Residue replacements in a nanobody against an IreB family regulatory phosphoprotein

Target, an IreB family regulatory phosphoprotein from Bacillota: MDLTPQERQVLEVVFTALQERGYDPARQLAHFLVTGEPAYITAHRGARTQAQRLDRVRLVEALVRAYLEPQFRPSSSGNDSPHEGGRAGSG
Starting nanobody, numbered sequentially along the chain: QVQLQESGGGLVQPGGSLRLSCAASGLIPGDNAMSWYRQAPGKERELVATTIRRSGSTQYADSVKGRFTISRDNAKNTVSLQMNSLKPEDTAVYYCNLDILGSPTAGDYWGQGTQVTVSS

Structure prediction before any mutation:
Amino acid sequence: MDLTPQERQVLEVVFTALQERGYDPARQLAHFLVTGEPAYITAHRGARTQAQRLDRVRLVEALVRAYLEPQFRPSSSGNDSPHEGGRAGSG
Amino acid sequence: QVQLQESGGGLVQPGGSLRLSCAASGLIPGDNAMSWYRQAPGKERELVATTIRRSGSTQYADSVKGRFTISRDNAKNTVSLQMNSLKPEDTAVYYCNLDILGSPTAGDYWGQGTQVTVSS
């Protein structure tokens, strides 16, 4: 599930505007995505208006899939061999 | 209403120093960034320095690092820019900016500007 071109463009505007003002862009975006409150995003460079164009649920879903699915995808041919570490075994 | 007032601009010889000050009035809650920008004739406005309330961290344009120092007094809602070793290319109108997030007064606020001229 890839970001749309519009989502990529909006995120670039928002991220760089926050970064220019010294904010942590990831922190501010997380607060906005969780709450929907546009005041977490700077008005600088029109970023607050641009952020409101995002479908927050779709965006969060895309980001979660991009981060988590590769980590939990079943191996198709490699060995994810469980090492039998018996339960009580300590090294 | 949030209002910004700059002061401290003027004429100075190369190598000299000036201290700009910006006082913000009104309700300024929550996290915010205070910055100085400058604009020379015929050029686009550029970031000079910024400081953020939450972390106290600062950022500087490469052209002013080591010569300029931004500081803020949160109790007085005042930001200052100490400008040392001034050069003719520092000549510009300097603008104070206040960027407020996460509150009813959230917004991007600008002062009217103060002229700095570096000339012999």
Every structure and every verdict on binding below was computed by a prediction of the interface; none was measured.

Trial 1. Two replacements were made together in the starting design, the first parent: Arg54 to Leu in CDR2 and Asp99 to Pro in CDR3. Arg54 sat near the target's Arg27, like charge facing like. Asp99 formed a salt bridge with the target's Arg21, packed on Arg21 and Tyr23, and hydrogen-bonded to Tyr23 through its backbone and to Thr42. The pair was a predicted downgrade to binding, so the parent stayed. The model settled on no reliable pose. Proline carries no charge to pair with Arg21, which may have contributed, but the two changes cannot be separated.

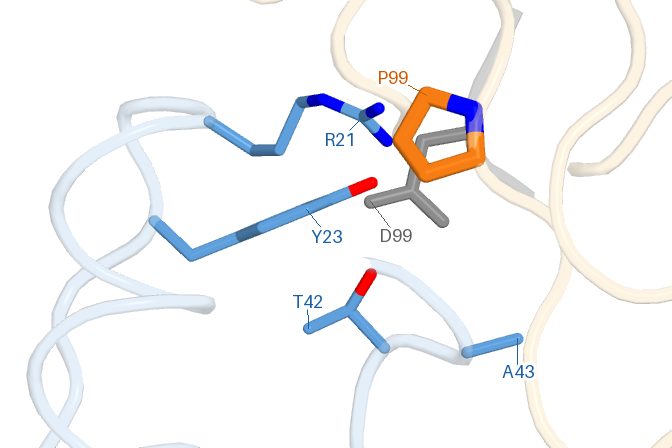
Asp99 to Pro in the binder, laid onto the earlier pose, with the old side chain gray, the new one orange, and the target's Arg21, Tyr23, Thr42 and Ala43 blue. Each close-up shows one of several predicted models, with close polar atoms joined by dashes; the text goes by what most predictions agree on, which may be fewer bonds.

Trial 2. Asp99 to Glu was combined with Gly102 to Ala, both in CDR3. Asp99 had the contacts just described; Gly102 shared a backbone-to-backbone hydrogen bond with the target's Ala39. According to the prediction, the pair made the binder worse at holding the target, and the parent was kept. Again no trustworthy pose emerged. Glutamate keeps the negative charge but is longer, and alanine adds a methyl group where glycine had none. Either could have disturbed the loop, and this trial cannot say which.

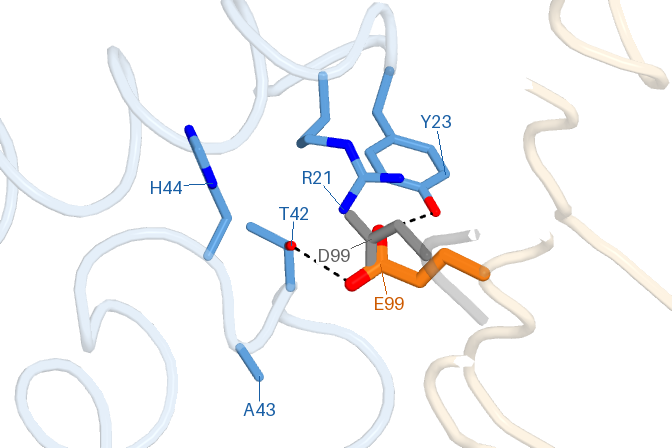
Asp99 to Glu in the binder, beside the target's Arg21, Tyr23, Thr42, Ala43 and His44.

Trial 3. Ser103 to Pro was a single replacement in CDR3. The old serine only grazed the target's Ala39. What it produced, where the target was concerned, was weaker predicted binding, and the parent was unchanged. The pose was not dependable, and with so little contact at the serine to lose, the contacts do not explain the result.

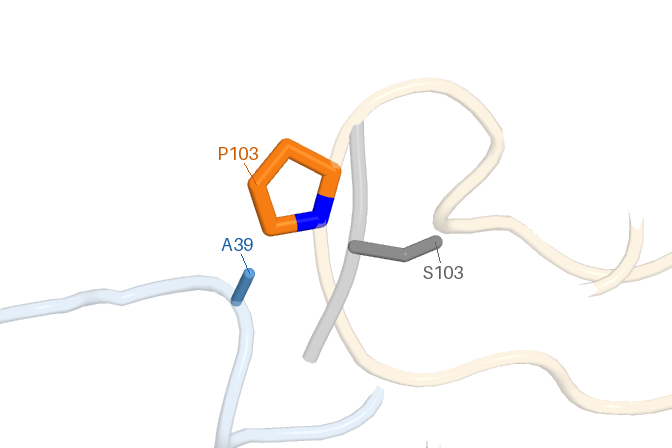
Ser103 to Pro in the binder, beside the target's Ala39.

Trial 4. Gln59 to Gly removed a whole side chain near the end of CDR2. Gln59 had made only light contact with the target's Gln19 and Gly22. With this replacement engineered in, the target was predicted to find the binder a looser partner, so the parent stood. No confident placement was available to inspect. Glycine offers no side chain for even those light touches and loosens the backbone, either of which may have mattered.

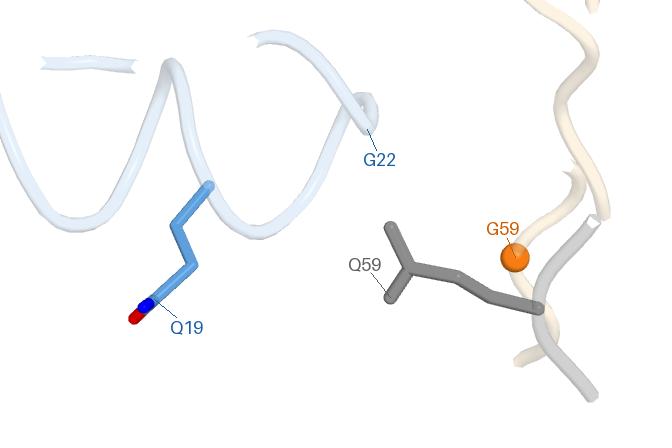
Gln59 to Gly in the binder, beside the target's Gln19 and Gly22.

Trial 5. Asp99 to Glu and Ser103 to Pro were made together in CDR3. In the parent, Asp99 still held Arg21, Tyr23 and Thr42 of the target, and Ser103 hardly met Ala39. Within the binding region, this pair was predicted to favor binding, and it became the new parent. Glu99 kept the salt bridge with Arg21, hydrogen-bonded to Tyr23, Thr42 and the backbone of Ala43, and packed on Arg21, Tyr23 and Thr42. Pro103 packed on the target's Glu37 and Tyr40. The binder's Ser35, Thr50 and Ser57 also gained hydrogen bonds, to Arg21, the backbone of Arg21 and the backbone of Gly22. In exchange, Asp108 lost its salt bridge with Arg21, and Ala33 lost its packing on Arg21 and its backbone bond to Tyr23. The longer acid probably reached more partners, but the gain belongs to the pair.

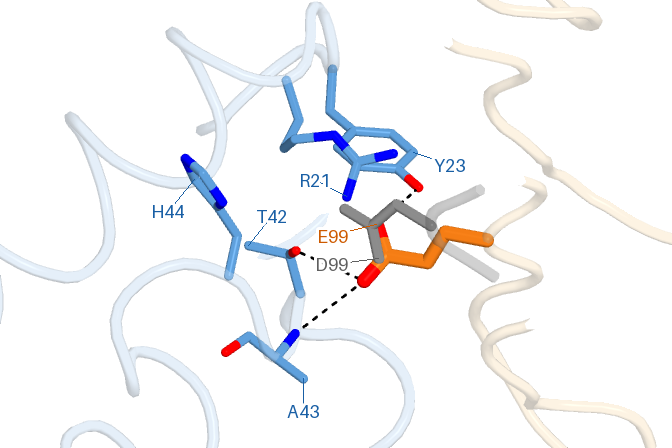
Asp99 to Glu in the binder, beside the target's Arg21, Tyr23, Thr42, Ala43 and His44.

Trial 6. Arg54 to Tyr replaced the CDR2 arginine that lay against the target's Arg27, positive beside positive. Think of it as a predicted upgrade to binding; it was carried forward into the parent. Tyr54 itself made no lasting contact. Elsewhere, the binder's Tyr37 and Leu47 now packed on the target's His44, while Ser57 lost its bond to the backbone of Gly22 and Gln59 its packing on that residue. Relief of the charge repulsion is the likeliest reason.

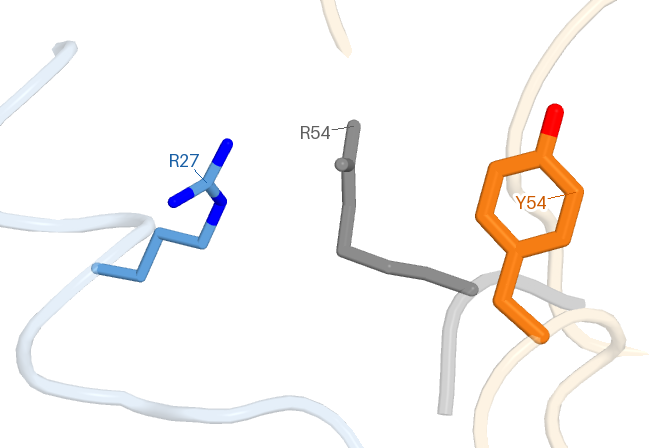
Arg54 to Tyr in the binder, beside the target's Arg27.

Trial 7. Gly56 to Ser altered a CDR2 residue that had no steady contact with the target. According to the prediction, it made the binder worse at holding the target, and the parent remained. Ser56 also touched nothing lasting. The binder's Asp31 gained a salt bridge with the target's Arg27 and packing on Gln28, and Glu99 gained a backbone bond to Tyr23; Leu47 lost its packing on Arg21. On balance these contacts do not explain the decline.

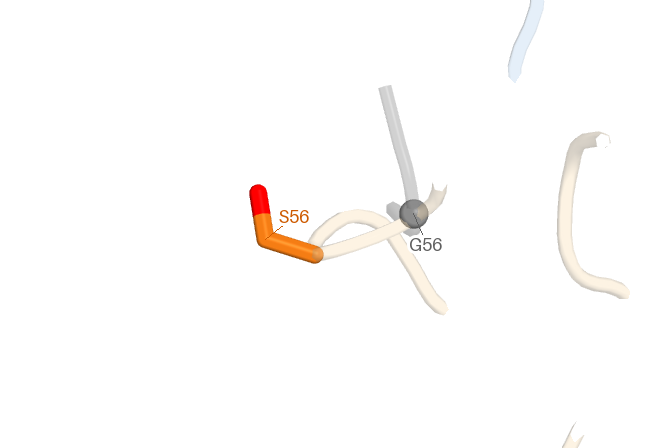
Gly56 to Ser in the binder, with the old binder laid onto the new pose and no target residue close enough to be drawn.

Trial 8. Leu101 to Val shortened a CDR3 side chain that packed on the target's Tyr23, Gln28, Tyr40, Ile41 and Thr42. What it produced, where the target was concerned, was far weaker predicted binding. The parent was retained. No reliable pose came back. Valine is just as greasy but smaller, so it may have filled this contact area poorly.

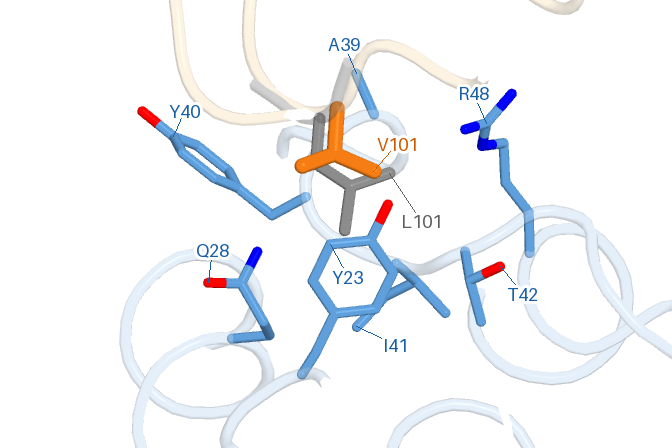
Leu101 to Val in the binder, beside the target's Tyr23, Gln28, Ala39, Tyr40, Ile41, Thr42 and Arg48.

Trial 9. Glu99 to Thr took away the CDR3 acid that bridged to Arg21 and hydrogen-bonded to Tyr23, Thr42 and the backbone of Ala43. With it engineered in, the target was predicted to find the binder a far looser partner, and the parent was left alone. Thr99 merely brushed Tyr23. Ser35 and Tyr37 of the binder lost their bonds to Arg21, and Tyr37 its bond to His44. New packing of Tyr54 on Arg27 and a bond from Gln59 to the backbone of Glu20 did not compensate. Threonine has no charge to offer Arg21, a likely cause.

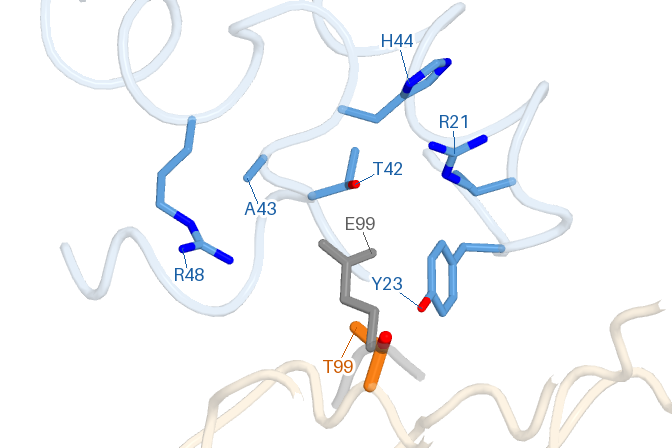
Glu99 to Thr in the binder, beside the target's Arg21, Tyr23, Thr42, Ala43, His44 and Arg48.

Trial 10. Glu99 to Asp kept the acid but shortened it, at the same position with the same parent contacts. Within the binding region, it was predicted to disfavor binding strongly, so the parent held. The model gave no pose worth reading. Since charge was preserved, the shorter reach is the probable fault. With Pro103 and Tyr54 in place, this trial isolates a predicted preference for glutamate over aspartate.

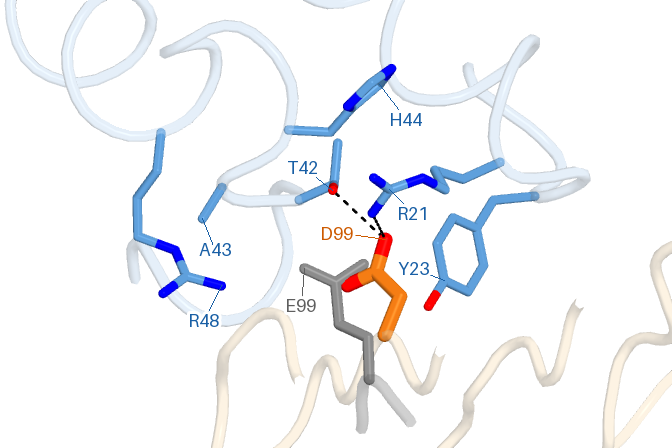
Glu99 to Asp in the binder, beside the target's Arg21, Tyr23, Thr42, Ala43, His44 and Arg48.

Trial 11. Ile52 to Leu swapped one hydrophobic side chain for another in CDR2, where the isoleucine packed on the target's Gly22 and Tyr23. Think of it as a neutral edit for predicted binding; it was not carried forward. Leu52 packed on the same two residues, as might be expected from its similar size and greasiness.

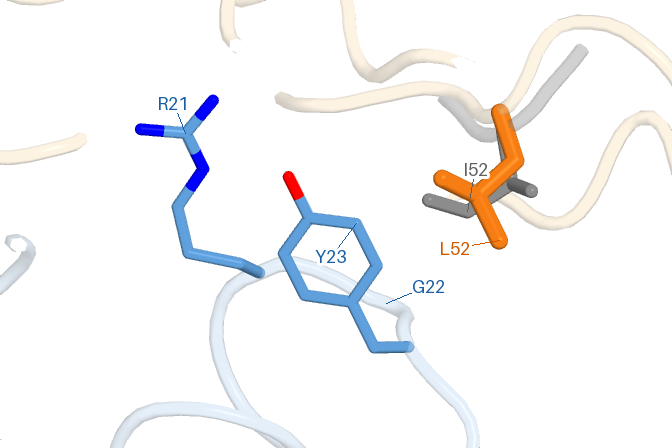
Ile52 to Leu in the binder, beside the target's Arg21, Gly22 and Tyr23.

Trial 12. Leu101 to Ile kept the size and hydrophobic character of the CDR3 residue that met Tyr23, Gln28, Tyr40, Ile41 and Thr42. According to the prediction, it made the binder far worse at holding the target, and the parent was kept. Ile101 still packed on all of these except Gln28, and Leu47 lost its packing on Arg21. With size and greasiness equal, the different branching of the side chain is the likely culprit.

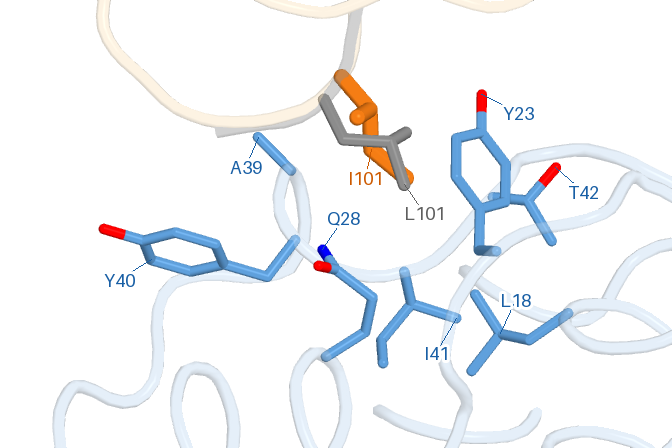
Leu101 to Ile in the binder, beside the target's Leu18, Tyr23, Gln28, Ala39, Tyr40, Ile41 and Thr42.

Trial 13. Gln59 to Arg put a long, positive side chain in CDR2 where glutamine had lightly touched Gln19, Glu20 and Gly22. What it produced, where the target was concerned, was weaker predicted binding, and the parent stayed. Arg59 did pack on Gln19 and hydrogen-bond to its backbone, so the contacts leave the loss unexplained.

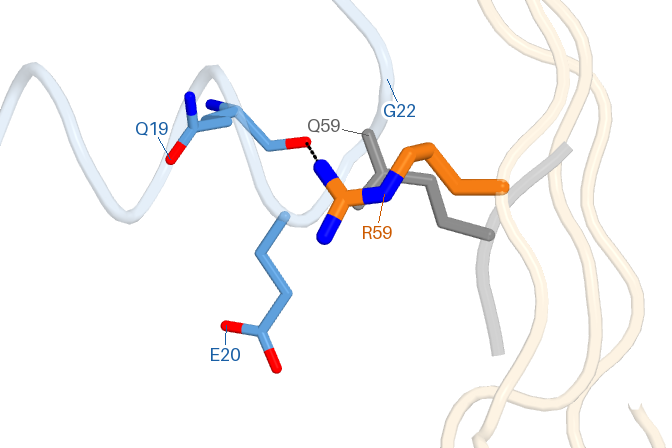
Gln59 to Arg in the binder, beside the target's Gln19, Glu20 and Gly22.

Trial 14. Leu101 to Tyr placed a large aromatic ring at the same well-packed CDR3 position. With it engineered in, the target was predicted to find the binder a far looser partner; the parent was not replaced. No settled pose resulted. The ring is bulkier than leucine and carries a polar hydroxyl, and either may have been unwelcome among these contacts.

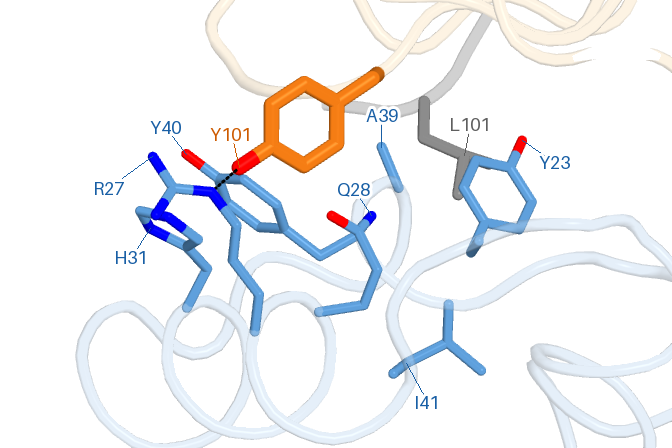
Leu101 to Tyr in the binder, beside the target's Tyr23, Arg27, Gln28, His31, Ala39, Tyr40 and Ile41.

Trial 15. Thr50 to Trp enlarged a CDR2 residue that packed on Arg21 and hydrogen-bonded to its backbone. Within the binding region, it was predicted to disfavor binding strongly, and the parent remained. The pose was unreliable. Tryptophan is much larger and lacks threonine's hydroxyl, so crowding or the lost bond could be responsible.

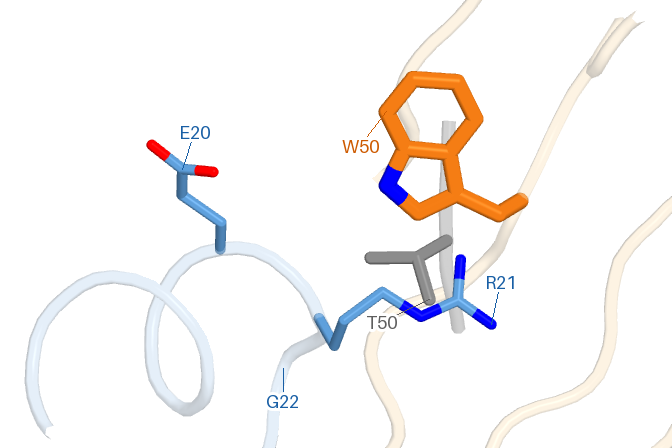
Thr50 to Trp in the binder, beside the target's Glu20, Arg21 and Gly22.

Trial 16. Asp108 to Pro changed a residue late in CDR3 that, in this parent, only skimmed the target's Ala43. Think of it as a large predicted downgrade to binding; the parent stood. No dependable pose was found. So slight a contact cannot account for the loss, though proline's rigid backbone may have disturbed the loop.

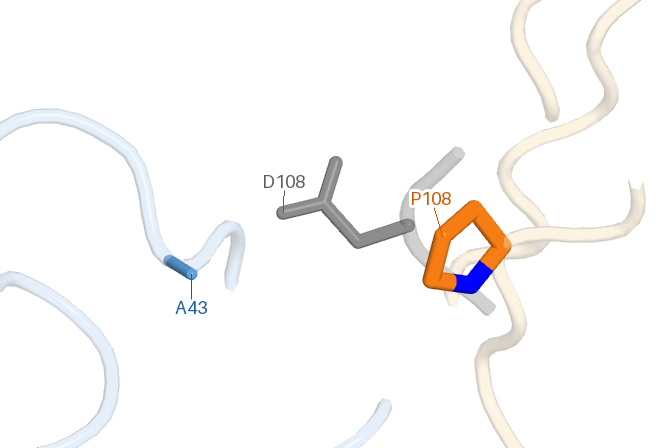
Asp108 to Pro in the binder, beside the target's Ala43.

Trial 17. Ser35 to Gly removed a small CDR1 side chain that hydrogen-bonded to Arg21. According to the prediction, it made the binder far better at holding the target, and it became the new parent. Gly35 just touched Arg21, while the binder's Thr50 gained a hydrogen bond to that arginine's side chain. Losing the serine may have made room for this exchange, but one bond traded for another hardly explains so large a gain.

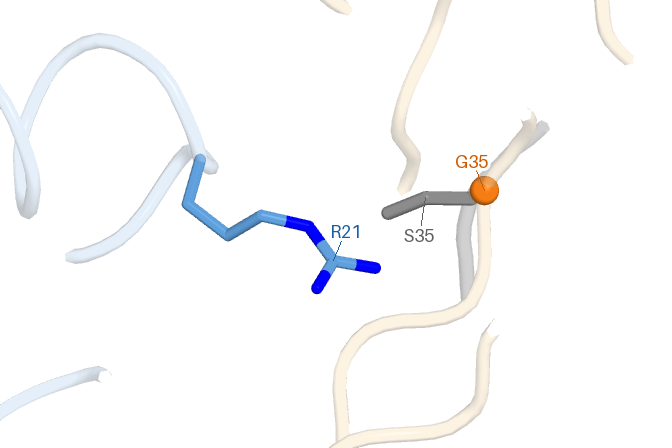
Ser35 to Gly in the binder, beside the target's Arg21.

Trial 18. Ile52 to Asn exchanged a hydrophobic CDR2 residue, packed on Gly22 and Tyr23, for a polar one. What it produced, where the target was concerned, was essentially unaltered predicted binding, and the parent was kept. Asn52 still packed on Gly22 and hydrogen-bonded to the backbone of Arg21. Asp31, Ala33 and Ser55 gained contacts with Tyr23, Arg21 and Gly22, while Leu47 lost its packing on Glu20 and Thr50 its bond to the backbone of Arg21. The gains and losses plausibly cancelled.

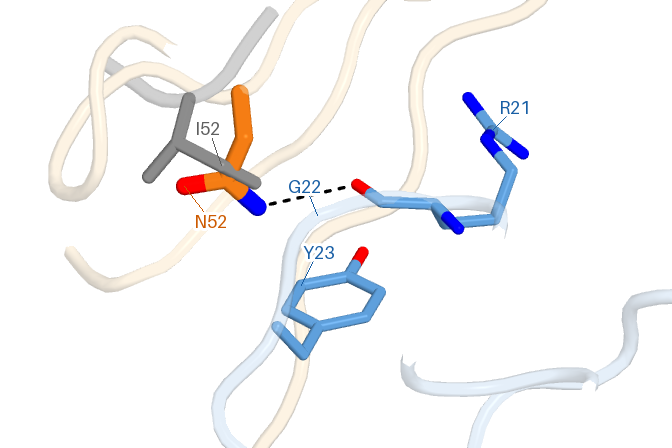
Ile52 to Asn in the binder, beside the target's Arg21, Gly22 and Tyr23.

The best design overall was therefore the parent from trial 17, carrying Ser35 to Gly, Arg54 to Tyr, Asp99 to Glu and Ser103 to Pro, and predicted to bind far better than the start: QVQLQESGGGLVQPGGSLRLSCAASGLIPGDNAMGWYRQAPGKERELVATTIRYSGSTQYADSVKGRFTISRDNAKNTVSLQMNSLKPEDTAVYYCNLEILGPPTAGDYWGQGTQVTVSS

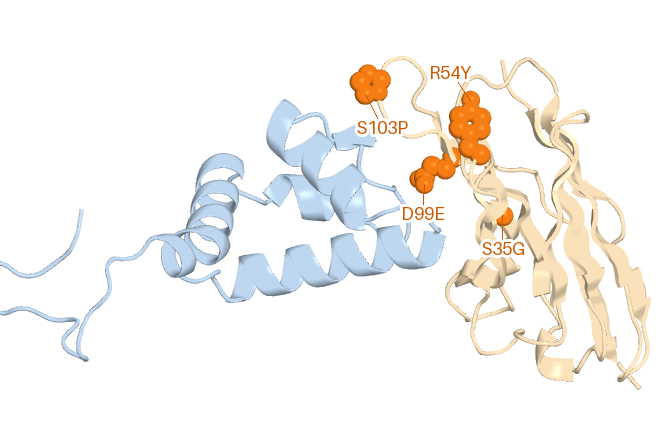
The whole final complex, with the target pale blue, the binder pale orange, and the side chains that differ from the start shown as orange spheres.

For this target, the predictions favor a CDR3 that brings an acid and a leucine to the surface around Tyr23 and Thr42. Position 99 wants glutamate: once Pro103 was present, both aspartate and threonine were far worse, so charge and length both seem to count. In the final pose, Glu99 hydrogen-bonds to Tyr23, Thr42 and the backbone of Ala43. Position 101 wants leucine specifically, since valine, isoleucine and tyrosine all failed badly in the predictions. Pro103 is favored only alongside Glu99; it did poorly twice with Asp99, and Glu99 was never tested alone.

Around Arg21, the predictions favor a small residue at 35 and threonine, not tryptophan, at 50. Near Arg27, an added positive charge is best avoided: tyrosine at 54 improved on arginine, although leucine there was tried only beside a harmful or unlucky partner change and remains unjudged. Position 52 is forgiving, accepting isoleucine, leucine or asparagine. Gln59 and Gly56 are better left alone, even though their contacts do not show why, and proline at 108 is to be avoided. Gly102 shares a backbone bond with Ala39 and is prudently kept, but its one replacement came paired with another, so its own importance is unproven.